# Fitting a minibinder to a Trypanosoma cruzi calpain-like protein

A phenylalanine, set in a loop between a glycine and an aspartate, marks this site on a putative calpain-like cysteine peptidase from Trypanosoma cruzi.

Target: MGCGASSRPYVDYRNGKPNFKGDEIVRGFDEGNGLLFRIVNNKKRRWAYYNDTTEYEMHVKVTFSEDCNVRALGRTHLQKLESGEYLATIVVHPCETEMFIEGRVNGFQAKMDAVPTDRYKHRRRRRKGGCCS

Starting binder, 93 residues: MLSRSEIYRRLGEVLGFRASPNSAWAYASIRDGRIRIVLSSRAARAAGYSPSSLRRAARRLEELVGRDVELEPDDSPGSFRIYDRDGRLLAES

Structure prediction before any mutation:
Amino acid sequence: MGCGASSRPYVDYRNGKPNFKGDEIVRGFDEGNGLLFRIVNNKKRRWAYYNDTTEYEMHVKVTFSEDCNVRALGRTHLQKLESGEYLATIVVHPCETEMFIEGRVNGFQAKMDAVPTDRYKHRRRRRKGGCCS
Amino acid sequence: MLSRSEIYRRLGEVLGFRASPNSAWAYASIRDGRIRIVLSSRAARAAGYSPSSLRRAARRLEELVGRDVELEPDDSPGSFRIYDRDGRLLAES
């Protein structure tokens, strides 16, 4: 990143910036600048995700170990699995910051899918109905 | 008595990278008296992602923690995937 004395994490965002401040930033993908960013505020024990793309929905799925004590924030869906683990899911739309979870984390596994936004495919379209110029 | 934090510390020693409960590198559970550790694709690459290298890392960790250890990569396709507009997979880890 930058020259590394005591600085905060720095990311060269392409399409805006997250509206949540943290002291740790984790890139989601190896592609581009990272595309999706998990922003962690360790003092508040809060996670957010920032989608720094204009073309992808980001489908985030995190499985937290049974030793975690977390609650969902914002639009996050959180459910306890039969294994005792906790599954948290959220969809982060282009250029949006979504609050994810708050609490004590002790082990997790994250999976992320970058899916082209359906907006372009679901735009209203005129059907060819007549002869006009 | 082993805490999960101690397991992560020892895991970092064995794999040569910093592990913590807040990283997306791995998680651990105890099942039937064994420690099962699932590695993200990034952590699996650092461990040399092959049956022999993972078994070697597990043995080193067993020596440090005094319990049977199983290290395994994520059992699903990559931890992250990127798709094109036709739904075809472009990239995964």
């Amino acid at each position: 990143m930058g020259c590394g004395a005591s600085s905060r994490p720095y990311v060269d965002y392409r399409n805006g910036k997250p509206n949540f401040k943290g002291d740790e930033i984790v890139r989601g993908f190896d592609e581009g600048n990272g595309l999706l960013f998990r922003i962690v505020n360790n003092k508040k024990r809060r996670w957010a995700y920032y989608n720094d793309t204009t073309e992808y929905e980001m489908h985030v799925k995190v499985t937290f170990s049974e030793d975690c004590n977390v609650r969902a924030l914002g639009r996050t869906h959180l459910q306890k699995l039969e294994s005792g683990e906790y599954l948290a899911t959220i969809v982060v739309h282009p250029c949006e910051t979504e609050m994810f979870i708050e609490g004590r984390v002790n082990g997790f596994q994250a999976k992320m899918d970058a899916v082209p936004t359906d907006r372009y495919k679901h735009r209203r379209r005129r059907r060819k109905g007549g002869c006009c110029s | 008595m082993l805490s999960r934090s101690e397991i992560y510390r020892r895991l970092g020693e064995v794999l040569g990278f910093r592990a913590s409960p807040n990283s997306a590198w791995a998680y651990a559970s105890i099942r039937d008296g064994r420690i099962r550790i699932v590695l993200s694709s990034r952590a699996a690459r650092a461990a040399g992602y092959s049956p022999s290298s993972l078994r070697r890392a597990a043995r080193r960790l067993e020596e440090l923690v005094g319990r049977d250890v199983e290290l395994e990569p994520d059992d699903s396709p990559g931890s992250f995937r990127i798709y094109d507009r036709d739904g075809r997979l472009l990239a995964e880890s």

All structures and binding effects here are computed, and none has been tested experimentally. Each mutant is built on, and compared with, the best design so far, the template. Mutated residues belong to the binder, and their contact partners to the target.

## R81Y and D86L

Strand residue R81 and loop residue D86 have no reliable contacts, because the starting binder has no convincing pose. This mutant shows a loss in predicted affinity. It too docks uncertainly, leaving the loss unexplained.

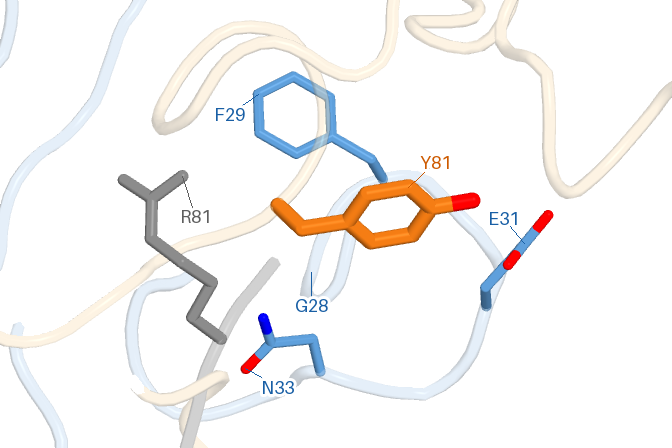
R81Y near target F29 and E31, with the old binder overlaid on the new pose (old side chain gray, new orange, target blue). In every panel, a dashed line is a polar contact in that particular model; the text goes by what most predictions agree on, which may be fewer bonds.

## R4M and N22D

R4, in the first helix, and N22, in a loop, likewise lack assignable partners. Relative to the template, predicted binding deteriorates. The charge becomes more negative, but without a reliable pose I cannot say whether that matters.

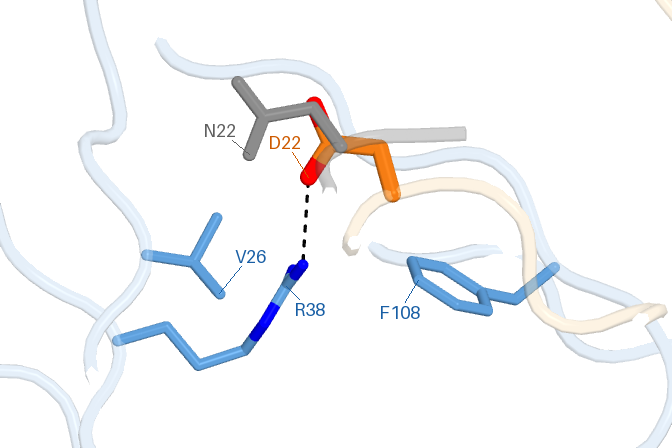
N22D near target V26, R38 and F108, with the old binder overlaid on the new pose.

## A24S and P77V

Both are loop positions, again without known partners. With these mutations, the complex is predicted to form far more readily, and this becomes the template.

A credible pose appears, with S24 grazing target F108 and V77 brushing Q109 and A110. Such light contacts hardly explain the gain. Removing proline may free the loop to pair with the target's strand, though neither mutation is tested alone.

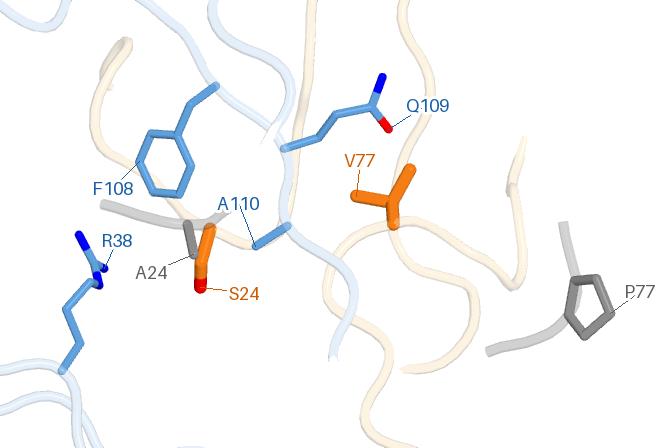
A24S and P77V with target F108, Q109 and A110.

## R4Y and S29R

Binder R4 now forms a salt bridge with target D67 and hydrogen bonds to S65 and the N106 backbone. Strand residue S29 has no steady partner. Predicted binding goes down sharply.

Y4 merely packs against D67 and N106, while R29 bridges to target E85. The new ion pair apparently cannot make up for arginine's lost polar network.

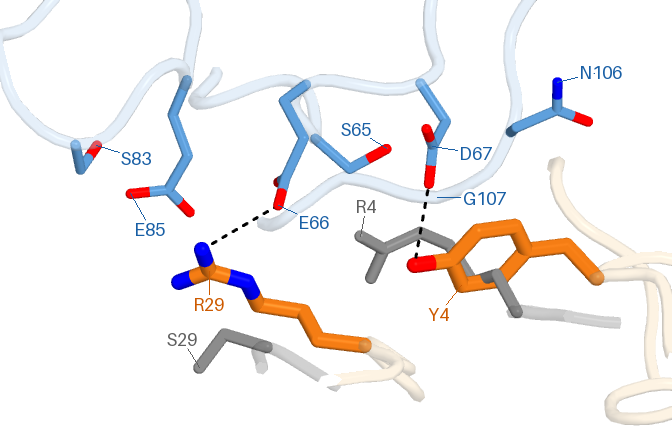
R4Y and S29R with target S65, D67, E85 and N106.

## R4Y and G78N

The same R4 mutation accompanies one at loop residue G78, whose backbone hydrogen-bonds to target A110. The modelled binder grips the target worse.

Y4 touches only D67. N78 loses the backbone bond, though binder V77 and S79 take up pairing with A110. That rearrangement may soften the loss of arginine.

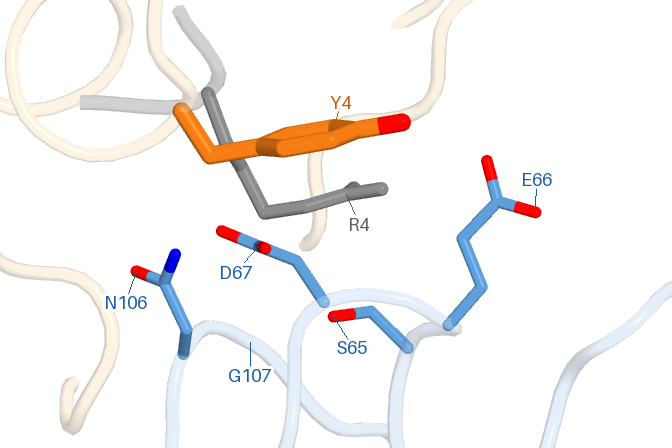
R4Y with target S65, D67 and N106.

## R4F and S79A

R4 loses its charge again, and loop residue S79, backbone-bonded to target M112, loses its hydroxyl. The mutant is predicted to bind much more weakly.

A79 keeps the backbone bond, whereas F4 only rests against D67. Position 4 is the likelier cause, since a phenyl ring offers a carboxylate neither positive charge nor hydrogen bonds.

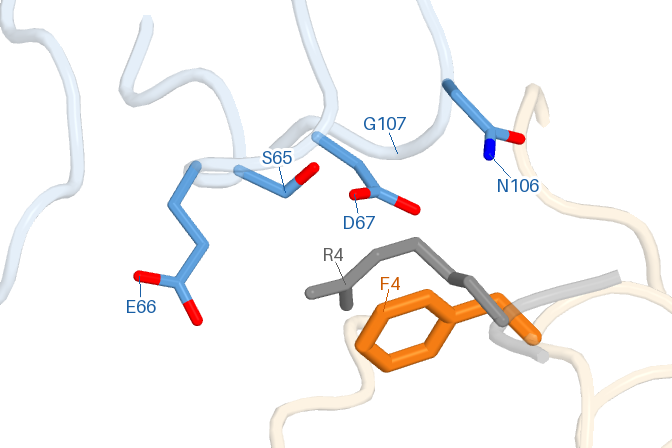
R4F with target S65, D67 and N106.

## Y27I and F80N

Strand residue Y27 lies across target S65 and G107 to Q109 and hydrogen-bonds to E85. F80, on the fourth strand, packs against target G28, F29, L35, L36, M58 and M112. The loss in predicted affinity is large.

No dependable pose remains. Asparagine should suit that greasy patch poorly, but the missing tyrosine could matter as much.

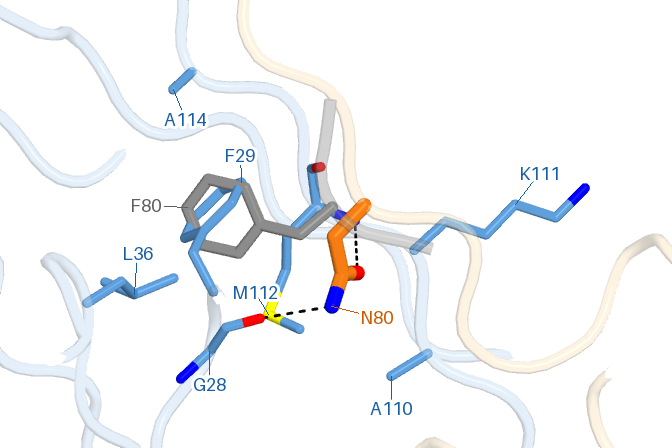
F80N with target F29, L36 and M112.

## A26R and I82V

Strand residue A26 just reaches target F108, while I82, also in a strand, packs against F29, L35, Y56 and A114. Against the template, predicted binding deteriorates severely.

The pose again becomes uncertain. Arginine may crowd the interface, or valine may underfill the hydrophobic patch.

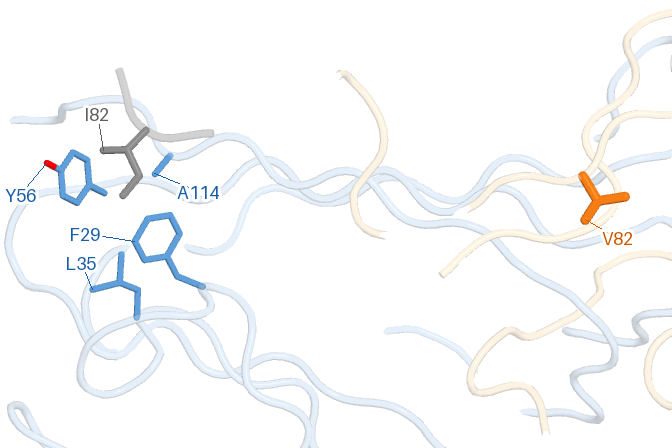
I82V near target F29, L35, Y56 and A114, with the mutant overlaid on the earlier pose.

## R4E and P21G

R4 holds target D67, and loop residue P21 packs against N106 and shares a backbone hydrogen bond with G107. The mutant complex is expected to form far less readily.

It has no trustworthy pose. Glutamate plausibly repels the target's acidic loop, and glycine may loosen a backbone that proline holds in place.

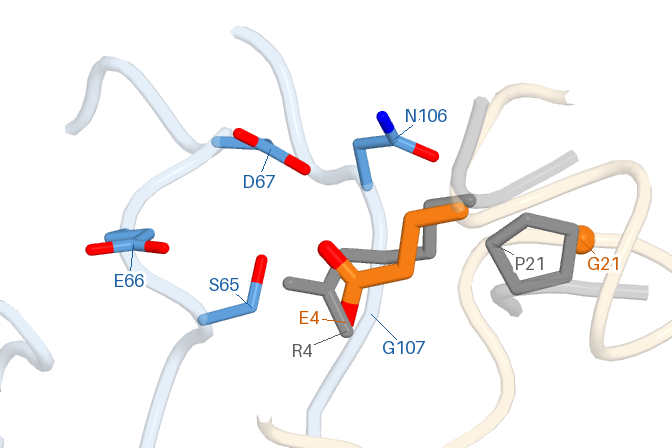
R4E and P21G near target D67, N106 and G107, with the mutant overlaid on the earlier pose.

## F80L and L90F

F80 occupies the hydrophobic patch, and L90, on the fifth strand, skims target Y56. Predicted binding stays roughly flat, and the template is retained.

L80 keeps target L35, M58 and M112, trading the rest for N33, D113 and A114. F90 makes no steady contact. Binder R81 and Y83 gain polar bonds to target D113, perhaps compensating for the lost ring.

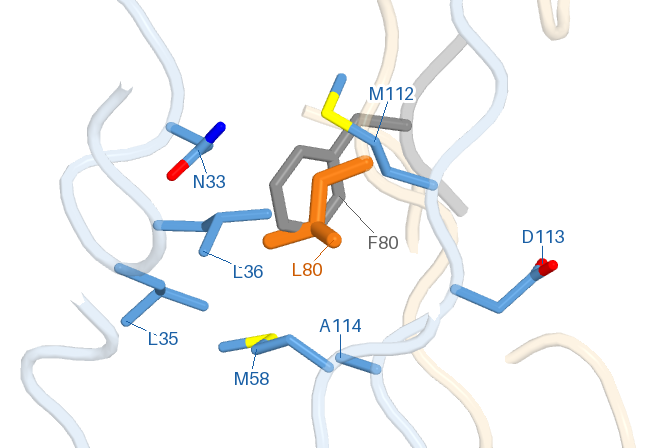
F80L with target L35, M58, M112 and A114.

## D68P and S76D

Both sit in loops, D68 without a steady partner and S76 lightly touching target A110 and K111. The modelled binder grips the target better, and both mutations enter the template.

D76 packs against K111, where its negative charge should be welcome, although no salt bridge is seen. P68 has no steady contact but might stiffen its loop. Either could account for the gain.

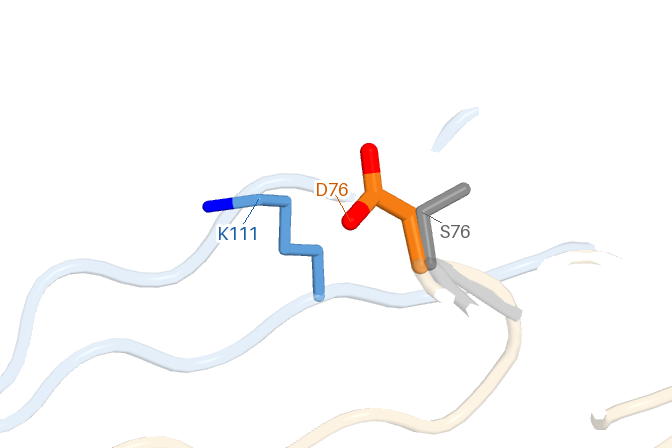
S76D with target K111.

## Y27F and D76G

Y27 hydrogen-bonds to target E85, and D76 leans on K111. Following these mutations, the binder is predicted to bind more weakly.

F27 preserves the packing but loses the hydrogen bond, and binder S29 bonds to E85 instead. G76 only brushes A110 and K111. Both the hydroxyl and the aspartate may contribute.

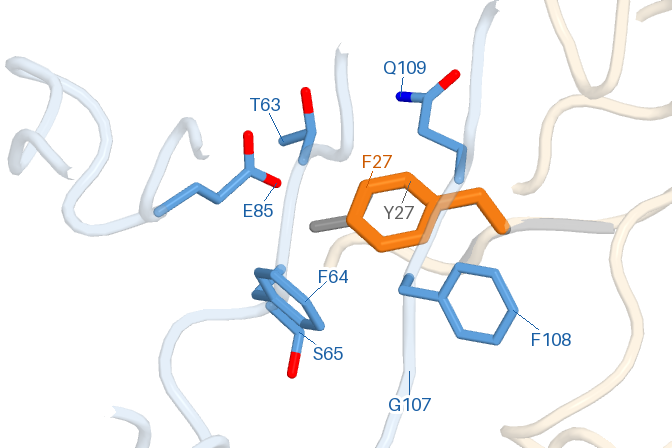
Y27F with target S65, E85, F108 and Q109.

## R4Q and R85Y

In this template, R4 bridges to both E66 and D67. Binder R85, in a loop, packs against target P116 and bridges to D118, near the like-charged K121. Predicted affinity suffers a large loss.

The pose shifts, leaving Q4 without steady contact and Y85 against target R14 and L35. The two arginines probably hold opposite ends of the interface.

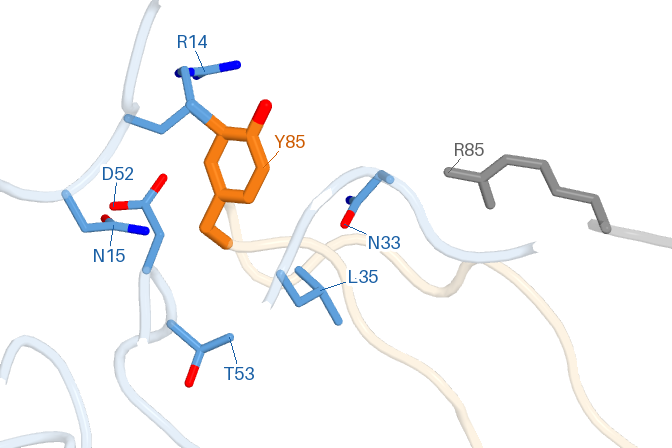
R85Y near target R14 and L35, with the old binder overlaid on the new pose.

## P21M and S24V

P21 sits against target N106 and G107, and S24 grazes F108. Relative to the template, computed binding deteriorates steeply.

V24 packs against F108, but M21 loses the backbone bond to G107, and binder R4 loses its bond to S65. Proline's shape may position this whole corner.

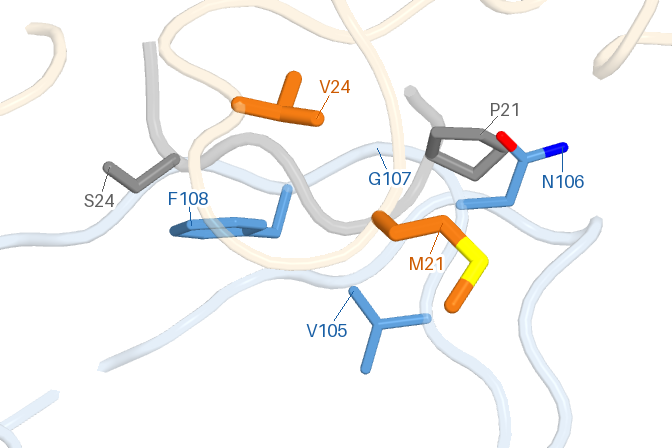
P21M and S24V near target N106, G107 and F108, with the old binder overlaid on the new pose.

## R4Y and L90F

R4 engages the acidic loop, while L90 only skims target Y56. This complex is predicted to form much less readily.

Y4 retains just D67 packing, and F90 has no steady partner. New bonds from binder R31 to target E85 and binder Y83 to target D113 do not rescue it. Since L90F was tolerated alongside F80L, I suspect the lost arginine.

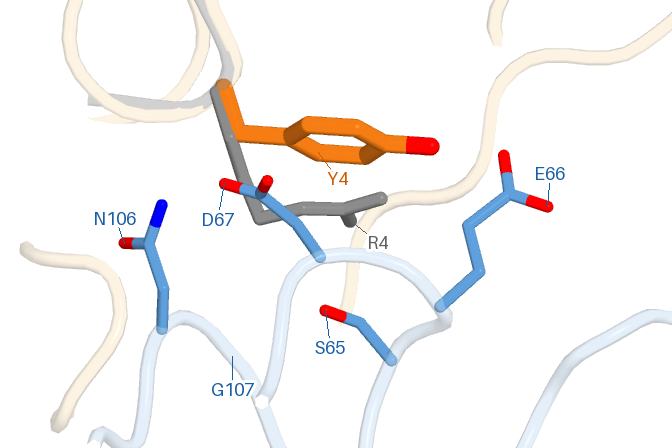
R4Y with target S65, E66 and D67.

## P21D and L90Y

P21 is backbone-bonded to target G107, and L90 lies at the edge of Y56. Predicted binding goes down a long way.

D21 loses that bond and Y90 finds no steady contact, while binder A91 leaves target F29. The result again fits a need for proline, without isolating it.

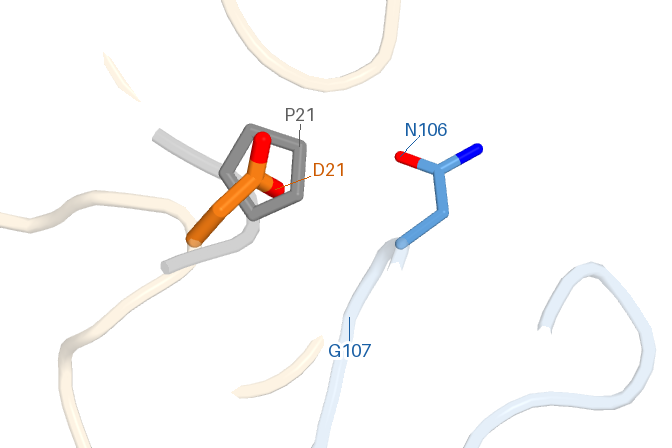
P21D with target N106 and G107.

## Y8F and S79Y

Helix residue Y8 brushes target G107, and S79 pairs with the M112 backbone. In the model, this binder grips the target far worse.

F8 loses contact. Y79 packs along K111 to D113 and adds hydrogen bonds, and binder D76 bridges to K111. Yet binder R4 loses both salt bridges and its S65 bond, which probably outweighs these additions.

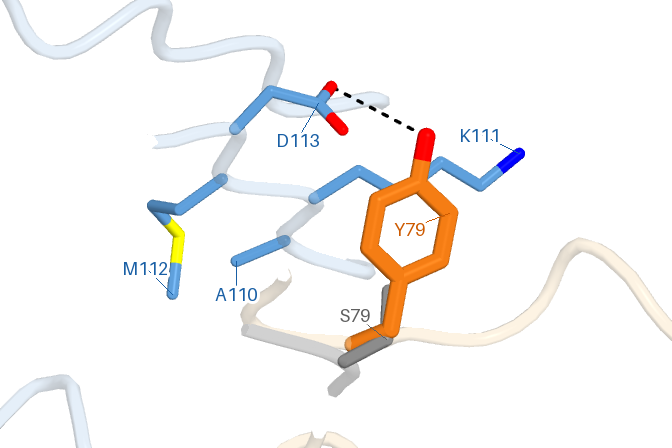
S79Y with target A110, K111, M112 and D113.

## F80M and A91Q

F80 and fifth-strand A91 both pack against target F29. The mutant is predicted to bind far more weakly.

M80 keeps only G28, F29 and M112, and Q91 moves to E31. Binder I82 loses target L35, and binder S93 loses F29. Since leucine was tolerated at 80, the problem may be methionine's fit or glutamine's bulk.

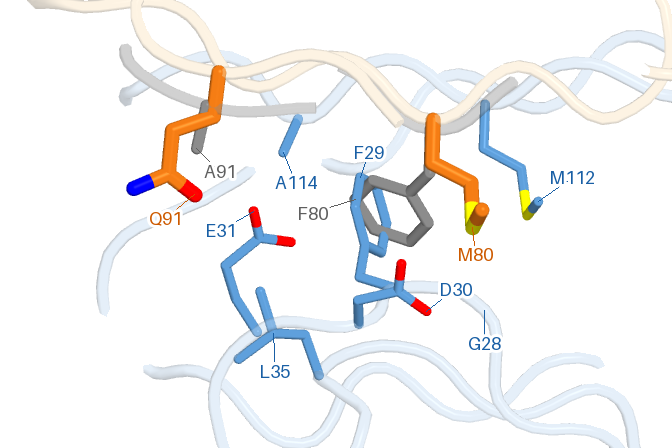
F80M and A91Q with target F29, E31, L35 and M112.

## What this target wants

The best design carries A24S, D68P, S76D and P77V. It has a confidently modelled interface and far better predicted binding than the start.

Final binder: MLSRSEIYRRLGEVLGFRASPNSSWAYASIRDGRIRIVLSSRAARAAGYSPSSLRRAARRLEELVGRPVELEPDDDVGSFRIYDRDGRLLAES

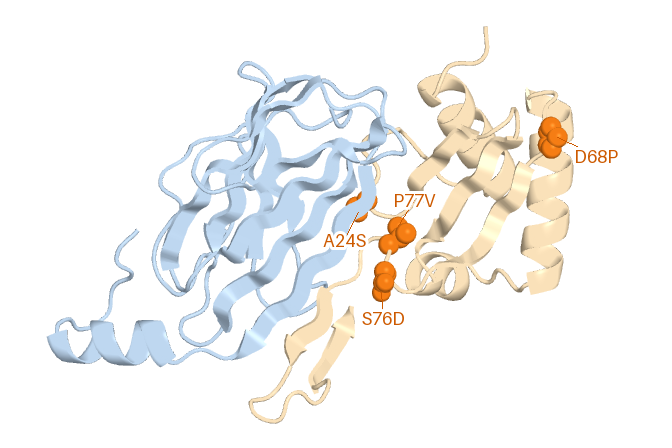
The final complex, target pale blue and binder pale orange, with side chains differing from the start as orange spheres.

The predictions favor a binder whose residues 78 to 83 pair with the backbone of target A110, M112 and A114. Beside this pairing, the hydrophobic patch around target F29 and L35 takes phenylalanine or perhaps leucine at binder 80, isoleucine at 82 and a small residue at 91.

They also favor arginine at binder 4 for target E66 and D67, proline at 21 against N106 and G107, and tyrosine at 27 reaching E85. Aspartate at binder 76 suits target K111, and arginine at 85 suits D118. Because the mutations come in pairs, these preferences remain inferences, with R4 the best supported. Avoid neutral or acidic residues at 4, polar ones in the hydrophobic patch, and extra bulk that gains local contacts at the expense of the existing anchors.